Researcher: The target is Ribonuclease PH: MKRTAVLRRLRRAARDAGVSYDVVELTNHTGVVVGGVRSTLGRHTEIDDVTVRKFFDQYATVLGKGWWR

The starting antibody Fv is: VH: QVQLQQPGAELVKPGASVKLSCKASGYTSTRYVMHWVKQRPGRGLEWIGRIIPRFENEAYNEKFKSKATLTVDKPSSTAYMALSSLTSADSAVYYCARLVTIDDGSYFYWGQGTTLTVSS VL: QAVVTQESALTTSPGETVTLTCRSSTGAVTEGNGANWVQEKPDHLFTGLIGGTTNRFPGVPARFSGSLIGDKAALTITGGQTEDEAIYFCALAEDYLLVFGGGTKLTVL

Structure prediction before any mutation:
Amino acid sequence: MKRTAVLRRLRRAARDAGVSYDVVELTNHTGVVVGGVRSTLGRHTEIDDVTVRKFFDQYATVLGKGWWR
Amino acid sequence: QVQLQQPGAELVKPGASVKLSCKASGYTSTRYVMHWVKQRPGRGLEWIGRIIPRFENEAYNEKFKSKATLTVDKPSSTAYMALSSLTSADSAVYYCARLVTIDDGSYFYWGQGTTLTVSS
Amino acid sequence: QAVVTQESALTTSPGETVTLTCRSSTGAVTEGNGANWVQEKPDHLFTGLIGGTTNRFPGVPARFSGSLIGDKAALTITGGQTEDEAIYFCALAEDYLLVFGGGTKLTVL
Repeated sequence: MKRTAVLRRLRRAARDAGVSYDVVELTNHTGVVVGGVRSTLGRHTEIDDVTVRKFFDQYATVLGKGWWR
Repeated sequence: QVQLQQPGAELVKPGASVKLSCKASGYTSTRYVMHWVKQRPGRGLEWIGRIIPRFENEAYNEKFKSKATLTVDKPSSTAYMALSSLTSADSAVYYCARLVTIDDGSYFYWGQGTTLTVSS
Repeated sequence: QAVVTQESALTTSPGETVTLTCRSSTGAVTEGNGANWVQEKPDHLFTGLIGGTTNRFPGVPARFSGSLIGDKAALTITGGQTEDEAIYFCALAEDYLLVFGGGTKLTVL
């Protein structure tokens, strides 16, 4: 999945849920904070499906279990 | 056009519980976020919490975690807020507000509110 | 918990421009806070005006605009009308919470 599509889908879900959305560039990764839940995403143009699902699942407490499905 | 219907008033005794309803009328789906807000004279608006029916996901203001419970009945398009162990401090107008996202904006469609009176 | 602060009261006149502000105790207000502006008129009539900081709700008059000014969210009424006399609340997304300001009472004389 394209990295830009991953971030776009996450940003839309944050807005739909009415929670805060922030992106912070780190040395080797992009920090993404959704509703106070923090995680990082690599800067590769393409991200494998397993990595994408694990990344999305980290925000389940504020977006809902399985929100990305 | 979606409208949010709330009972106009509820009168309850201290120590009781109440379940306030918020029914979406017209054609609706379960793809929405429902917020609940408390208003007391001179105290402004207090956010109680929200529920995402599609994912059965709730979040609460810490102040209300032991007071309020949010649920939905998807077939009837009705959201509920249960308030427990009622005191006079719970006397207020309670609104449901549906969050709708258009582009990058999130907007509230407000119900008319339910006036809850807790009185001996 | 974050505190959201608004002017308690402002006075304007018909045809004048007035700006209401919304400040967060946690830092500068950004687009990520999704600033929301709501109008309350008599009999508890709530009308959404602005969401996502700048996006006008459909059917809201063009004289209402939202922006970021410095570290604050702002609601500007350009060419105010007598019917704009109301209480205006802002709300900010602070993590998973929605935090309302105390409201600004706008008087139009």

Modeller: Every structure and binding outcome here is a computational prediction, not a measurement.

Researcher: Numbering runs sequentially along each chain, with H: and L: marking the antibody's heavy and light chains and target residues unprefixed. L:Gly34 has no stable contact, and L:Tyr96 grazes Val19, Gly35 and Val62. Is L:G34M with L:Y96N an improvement?

Modeller: Yes, a predicted improvement, and both are carried forward. L:Met34 rests against Arg15, Gly18 and Val19. L:Asn96 meets Gly35 and Val62, making a backbone hydrogen bond with Gly35. Either the added packing or that bond could be responsible.

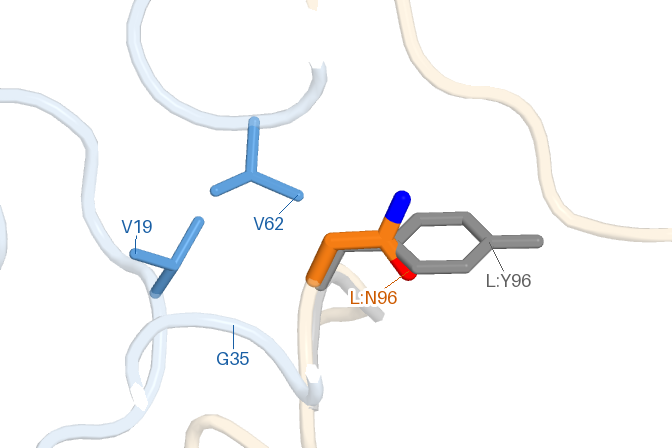
L:Y96N beside Val19, Gly35 and Val62, with the old side chain gray, the new one orange and target residues blue. Throughout, dashed lines are the polar contacts of just the one model drawn; a bond that most other predictions lack is treated as absent in the text.

Researcher: L:Gly32 pairs backbones with Tyr21, while L:Asp95 does so with Ser20 and touches Gly35 and Gly36. Say whether L:G32S with L:D95G raises binding.

Modeller: It doesn't; it lowers predicted binding sharply. L:Ser32 loses the Tyr21 bond, and L:Gly95 holds Ser20 but leaves both glycines. Either loss could matter.

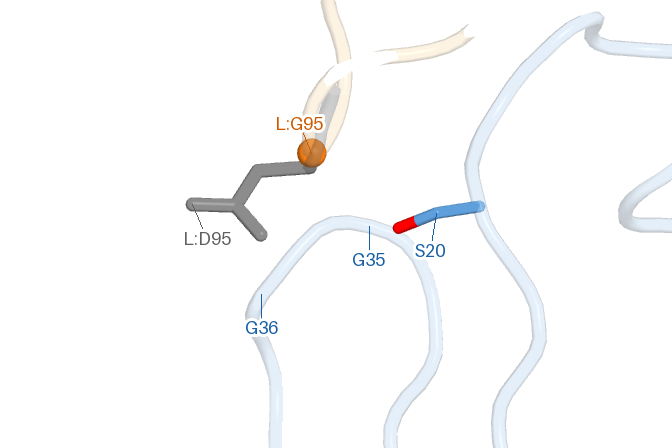
L:D95G with Ser20, Gly35 and Gly36.

Researcher: H:Gly105 brushes Arg15, and L:Leu98 has no lasting contact. Do H:G105S and L:L98W make a weaker binder?

Modeller: Yes, a weaker one, as modelled. L:Trp98 hydrogen-bonds to the Gly18 backbone, but H:Ser105 finds no steady partner and L:Ala93 comes away from Val19 and Ser20. The large indole may disturb neighbouring packing.

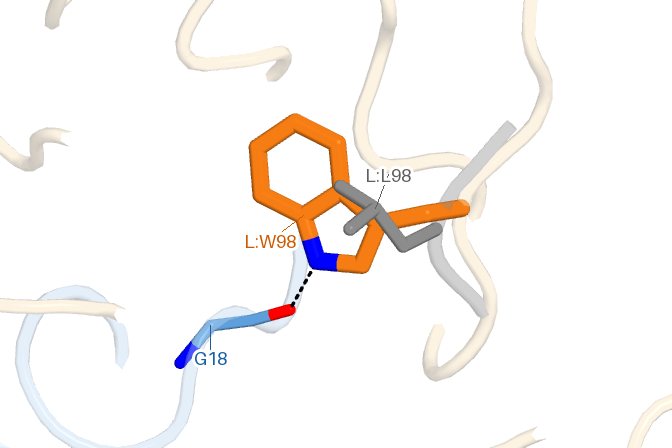
L:L98W with Gly18.

Researcher: H:Asp103 has no consistent target partner. If the best design so far acquires H:D103G, which way does binding move?

Modeller: Probably nowhere; the prediction stays about flat. H:Gly103 only skims Arg15, suggesting this side chain contributes little. The substitution is not kept.

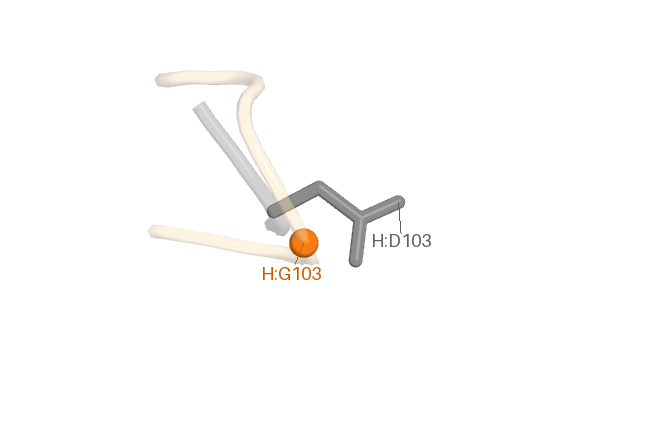
H:D103G, with no target residue near enough to draw.

Researcher: H:Arg50 hydrogen-bonds to the Val62 backbone. Does H:R50F compromise recognition?

Modeller: Yes, predicted recognition suffers badly, and the antibody cannot be placed reliably. Phenylalanine cannot donate a hydrogen bond to a backbone carbonyl, which may be why.

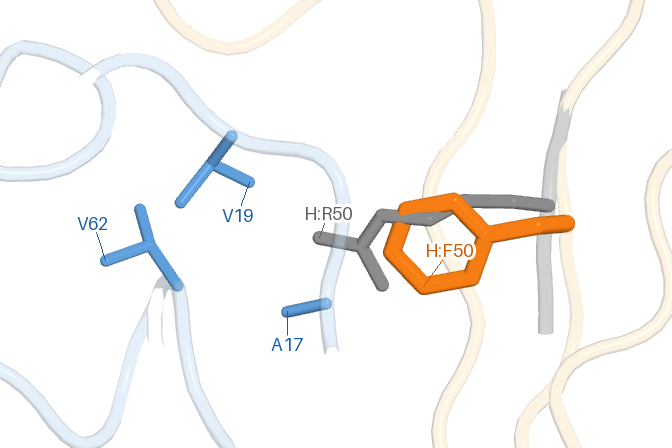
H:R50F overlaid on the earlier design's pose, with Ala17, Val19 and Val62.

Researcher: H:Asn57 bonds to the Thr61 backbone and lies against Gly64. Does H:N57V improve binding?

Modeller: No; computed binding is about the same, and it is not adopted here. Valine keeps the Gly64 contact, while H:Arg50 switches its bond from Val62 to Ala17. The Thr61 bond seems dispensable.

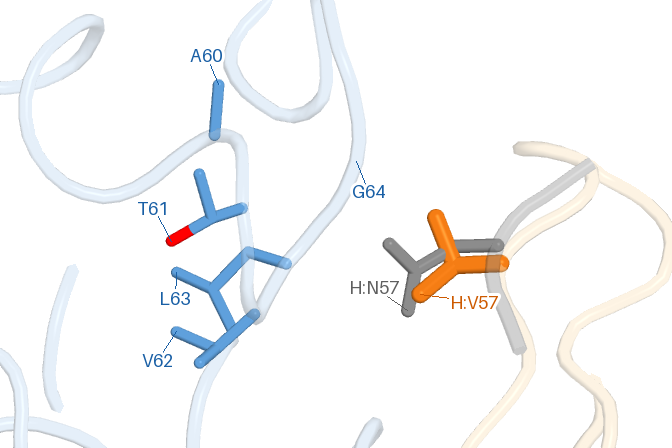
H:N57V with Ala60 through Gly64.

Researcher: With H:Asn57 still on Thr61 and Gly64, and L:Gly32 bonded to Tyr21, does H:N57M plus L:G32L raise binding?

Modeller: It doesn't; expected binding falls steeply. No trustworthy arrangement emerges, so contacts cannot tell us which substitution is responsible.

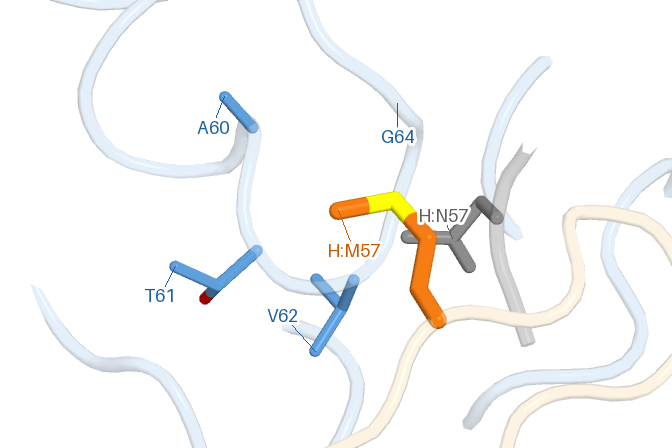
H:N57M with Ala60, Thr61, Val62 and Gly64.

Researcher: Might H:N57F alone, replacing that same partner of Thr61 and Gly64, make a weaker binder?

Modeller: Not weaker, just roughly equivalent in the prediction, and not retained. The ring spreads across Val62, Leu63 and Gly64, but H:Phe55 loses Gly64 and H:Arg50 again moves to Ala17. Gains and losses may cancel.

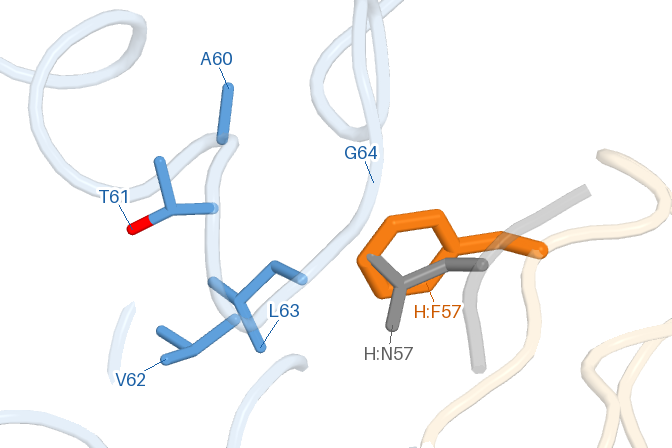
H:N57F with Ala60 through Gly64.

Researcher: H:Phe55 sits against Gly64, Gly66 and Trp67. Where would H:F55E move binding?

Modeller: Far downward, the prediction says. Glutamate still reaches Gly64 and Trp67 but not Gly66, and L:Asn96 loses its Gly35 bond. Heavy-chain gains at Arg12, Asp16 and Ala17 do not compensate. A surface of glycines and tryptophan probably suits a ring better than a charge that must shed water.

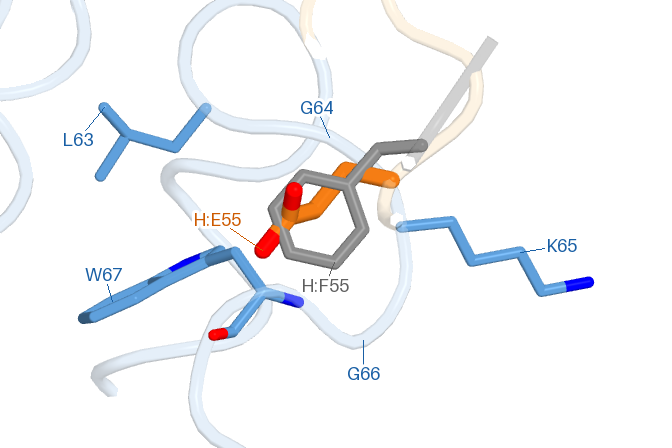
H:F55E with Leu63 through Trp67.

Researcher: H:Val33 touches Ala17, and H:Asn57 engages Thr61 and Gly64. Does H:V33G with H:N57V compromise recognition?

Modeller: No, predicted recognition improves, making this the best design so far. H:Gly33 forms a backbone hydrogen bond with Asp16, H:Tyr32 settles against Asp16, and H:Arg31 bonds to the backbones of Trp67 and Arg69. H:Val57 keeps Gly64. Since H:N57V alone is neutral, the glycine likely drives the gain, perhaps by letting its loop approach the target helix.

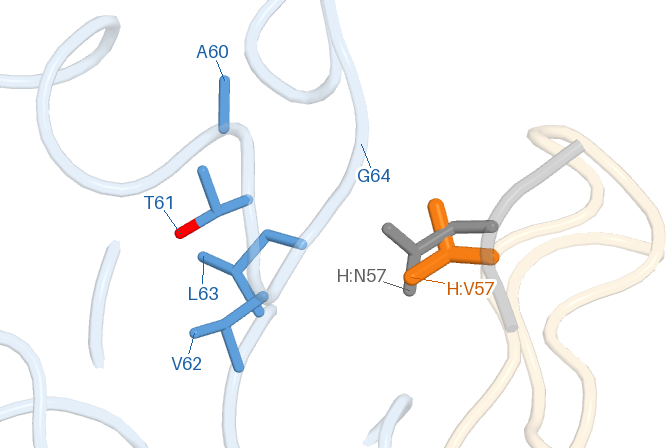
H:N57V with Ala60 through Gly64.

Researcher: L:Gly32 bonds to Tyr21, while L:Asn96 bonds to Gly35 and contacts Val62. Is L:G32S with L:N96W an improvement?

Modeller: No, a large predicted regression. Both backbone bonds disappear: L:Ser32 leans on Asp22, and L:Trp96 merely grazes Val19, Gly35 and Val62. The original tyrosine does likewise, so bulky rings may fit poorly there, though the serine could share the blame.

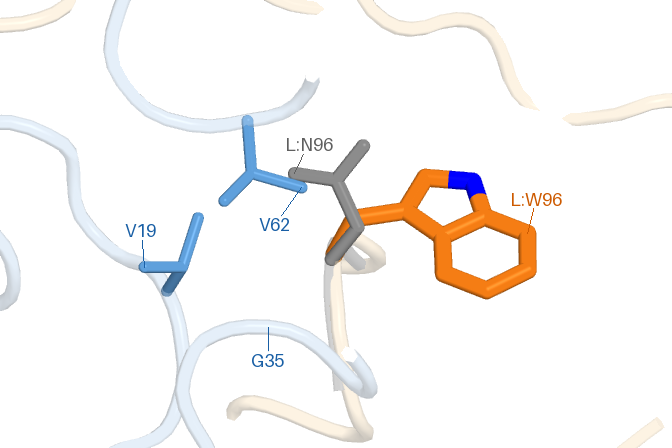
L:N96W with Val19, Gly35 and Val62.

Researcher: H:Ile52 contacts Ala17, and H:Thr101 touches Arg12 and hydrogen-bonds to Asp16. Say whether H:I52W with H:T101Q raises binding.

Modeller: It doesn't; modelled binding drops. H:Trp52 covers Asp16, Ala17 and Leu63, but H:Gln101 keeps only Arg12. H:Arg31 loses both backbone bonds, and H:Tyr32 leaves Asp16. Added bulk may push that loop away.

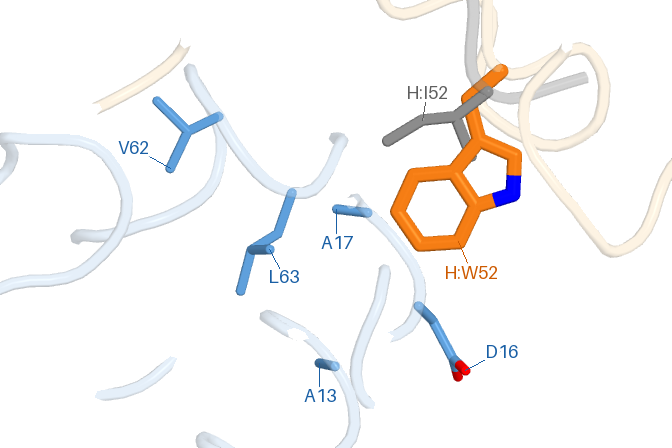
H:I52W with Ala13, Asp16, Ala17, Val62 and Leu63.

Researcher: L:Glu31 forms a salt bridge with Arg11, beside L:Gly32 and its Tyr21 bond. Do L:E31D and L:G32E weaken the binder?

Modeller: Not weaker, just about equal by prediction, so neither is kept. Both new acids pair with Arg11 and Arg15, while L:Glu32 touches Tyr21 without the backbone bond. Charge attraction may offset that loss.

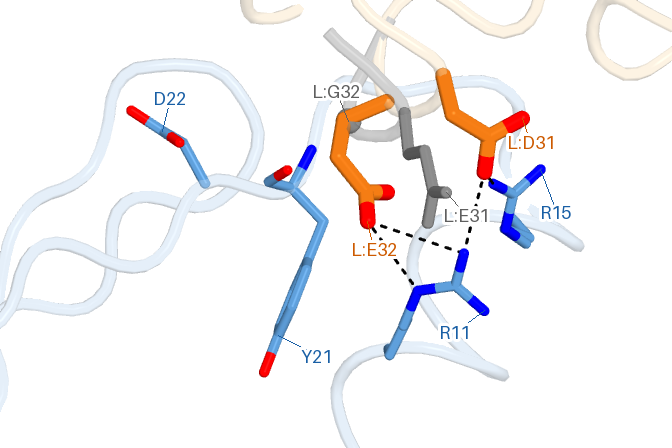
L:G32E and L:E31D with Arg11, Arg15, Tyr21 and Asp22.

Researcher: H:Ser106 bonds to the Arg15 backbone, and L:Asp95 holds Ser20 and Gly36. With H:S106R and L:D95F, which way would binding go?

Modeller: Steeply downward, by prediction. Those contacts all survive, and H:Arg106 adds packing against Arg15, so the contacts don't explain it. Making the binder more positive near an arginine-rich helix is one possible cause.

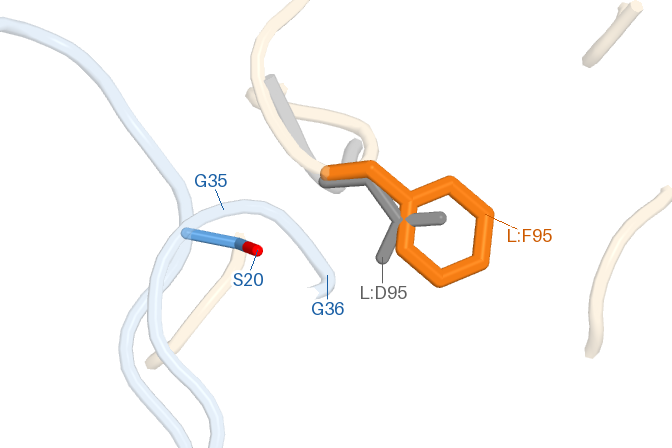
L:D95F with Ser20, Gly35 and Gly36.

Researcher: H:Val57 touches Gly64, and H:Thr101 engages Arg12 and Asp16. Does H:V57K with H:T101D compromise recognition?

Modeller: Yes, computed recognition declines. H:Lys57 bonds to the Thr61 backbone and lies along Thr61 to Gly64. H:Asp101 gains salt bridges with Arg12 and Arg15 but sits near the like-charged Asp16. That repulsion, with lost bonds from H:Arg31 to Trp67 and H:Ser106 to Arg15, may outweigh the gains.

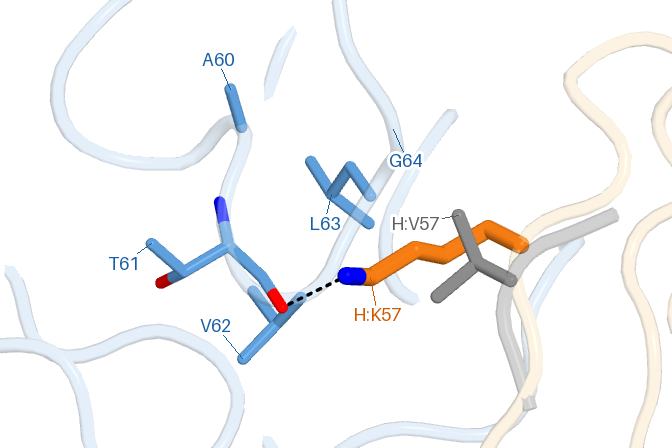
H:V57K with Ala60 through Gly64.

Researcher: H:Leu99 lightly brushes Arg15 through Gly18. Is H:L99N an improvement?

Modeller: Yes, a predicted improvement, and it is carried forward. Asparagine brushes the same residues and H:Ser106 loses its Arg15 bond, so the contacts offer no explanation. A polar side chain may simply be more comfortable beside this helix end.

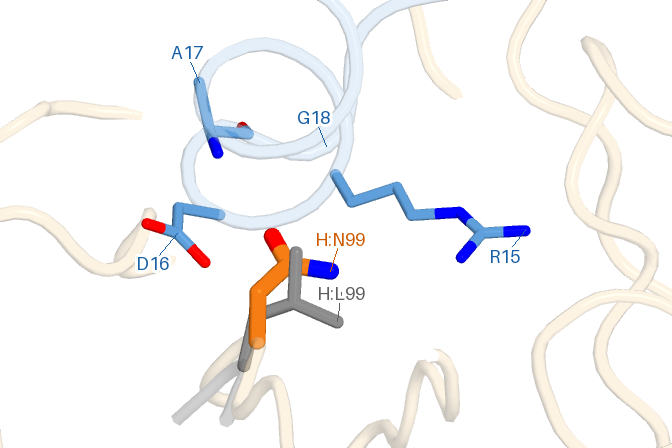
H:L99N with Arg15 through Gly18.

Researcher: H:Arg31 bonds to the Trp67 and Arg69 backbones, and L:Gly32 to that of Tyr21. Does H:R31N with L:G32D raise binding?

Modeller: It doesn't; it lowers predicted binding. Those bonds vanish, as does the one from L:Thr30 to Asp22, and the shorter H:Asn31 only skims Asp16 and Ala17. L:Asp32 and L:Glu31 gain salt bridges with Arg11, apparently too little compensation.

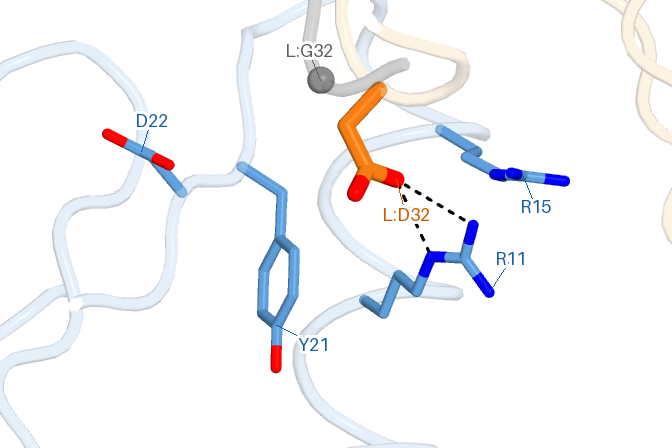
L:G32D with Arg11, Arg15, Tyr21 and Asp22.

Researcher: H:Ile52 nestles against Ala17 and Leu63. Does H:I52F make a weaker binder?

Modeller: Yes, a much weaker one, as modelled. The ring keeps only Ala17, H:Gly33 loses its Asp16 bond, and H:Arg31 trades Trp67 and Arg69 for a salt bridge with Asp16. As with tryptophan, a ring here seems to displace the neighbouring loop.

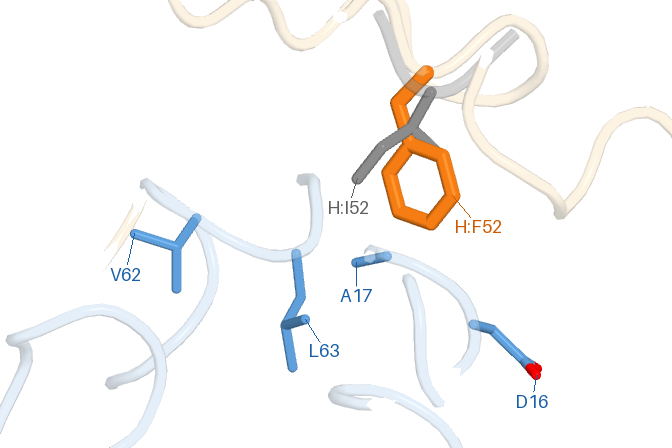
H:I52F with Asp16, Ala17, Val62 and Leu63.

Researcher: Which design is best overall?

Modeller: The one carrying L:G34M, L:Y96N, H:V33G, H:N57V and H:L99N, predicted to bind far better than the start: VH: QVQLQQPGAELVKPGASVKLSCKASGYTSTRYGMHWVKQRPGRGLEWIGRIIPRFEVEAYNEKFKSKATLTVDKPSSTAYMALSSLTSADSAVYYCARNVTIDDGSYFYWGQGTTLTVSS VL: QAVVTQESALTTSPGETVTLTCRSSTGAVTEGNMANWVQEKPDHLFTGLIGGTTNRFPGVPARFSGSLIGDKAALTITGGQTEDEAIYFCALAEDNLLVFGGGTKLTVL

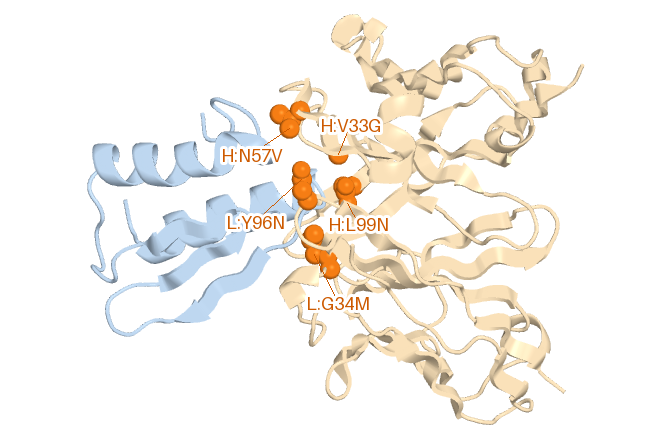
The final complex, target pale blue and binder pale orange, with side chains that differ from the start as orange spheres.

Researcher: What does this target want from a binder?

Modeller: The predictions favor hydrogen bonds to its backbone. H:Gly33 pairs with Asp16, L:Gly32 with Tyr21, L:Asp95 with Ser20 and L:Asn96 with Gly35, so glycine or a compact polar residue seems to suit these sites. The long donors H:Arg31 and H:Arg50 reach the backbone near the C-terminus and at Ala17, respectively.

Around these, they favor L:Met34 against Arg15, Gly18 and Val19, aliphatic H:Ile52 against Ala17 and Leu63, and aromatic H:Phe55 by Trp67. Neutral polar H:Asn99 and H:Thr101 suit the region around Asp16, while heavy-chain position 57 accepts asparagine, valine or phenylalanine.

They disfavor phenylalanine in place of H:Arg50 or H:Ile52, and glutamate in place of H:Phe55. Less certainly, since the evidence comes from paired substitutions, they argue against replacing L:Gly32 or putting an acid beside Asp16. No design that gains salt bridges while giving up backbone bonds is predicted to come out ahead.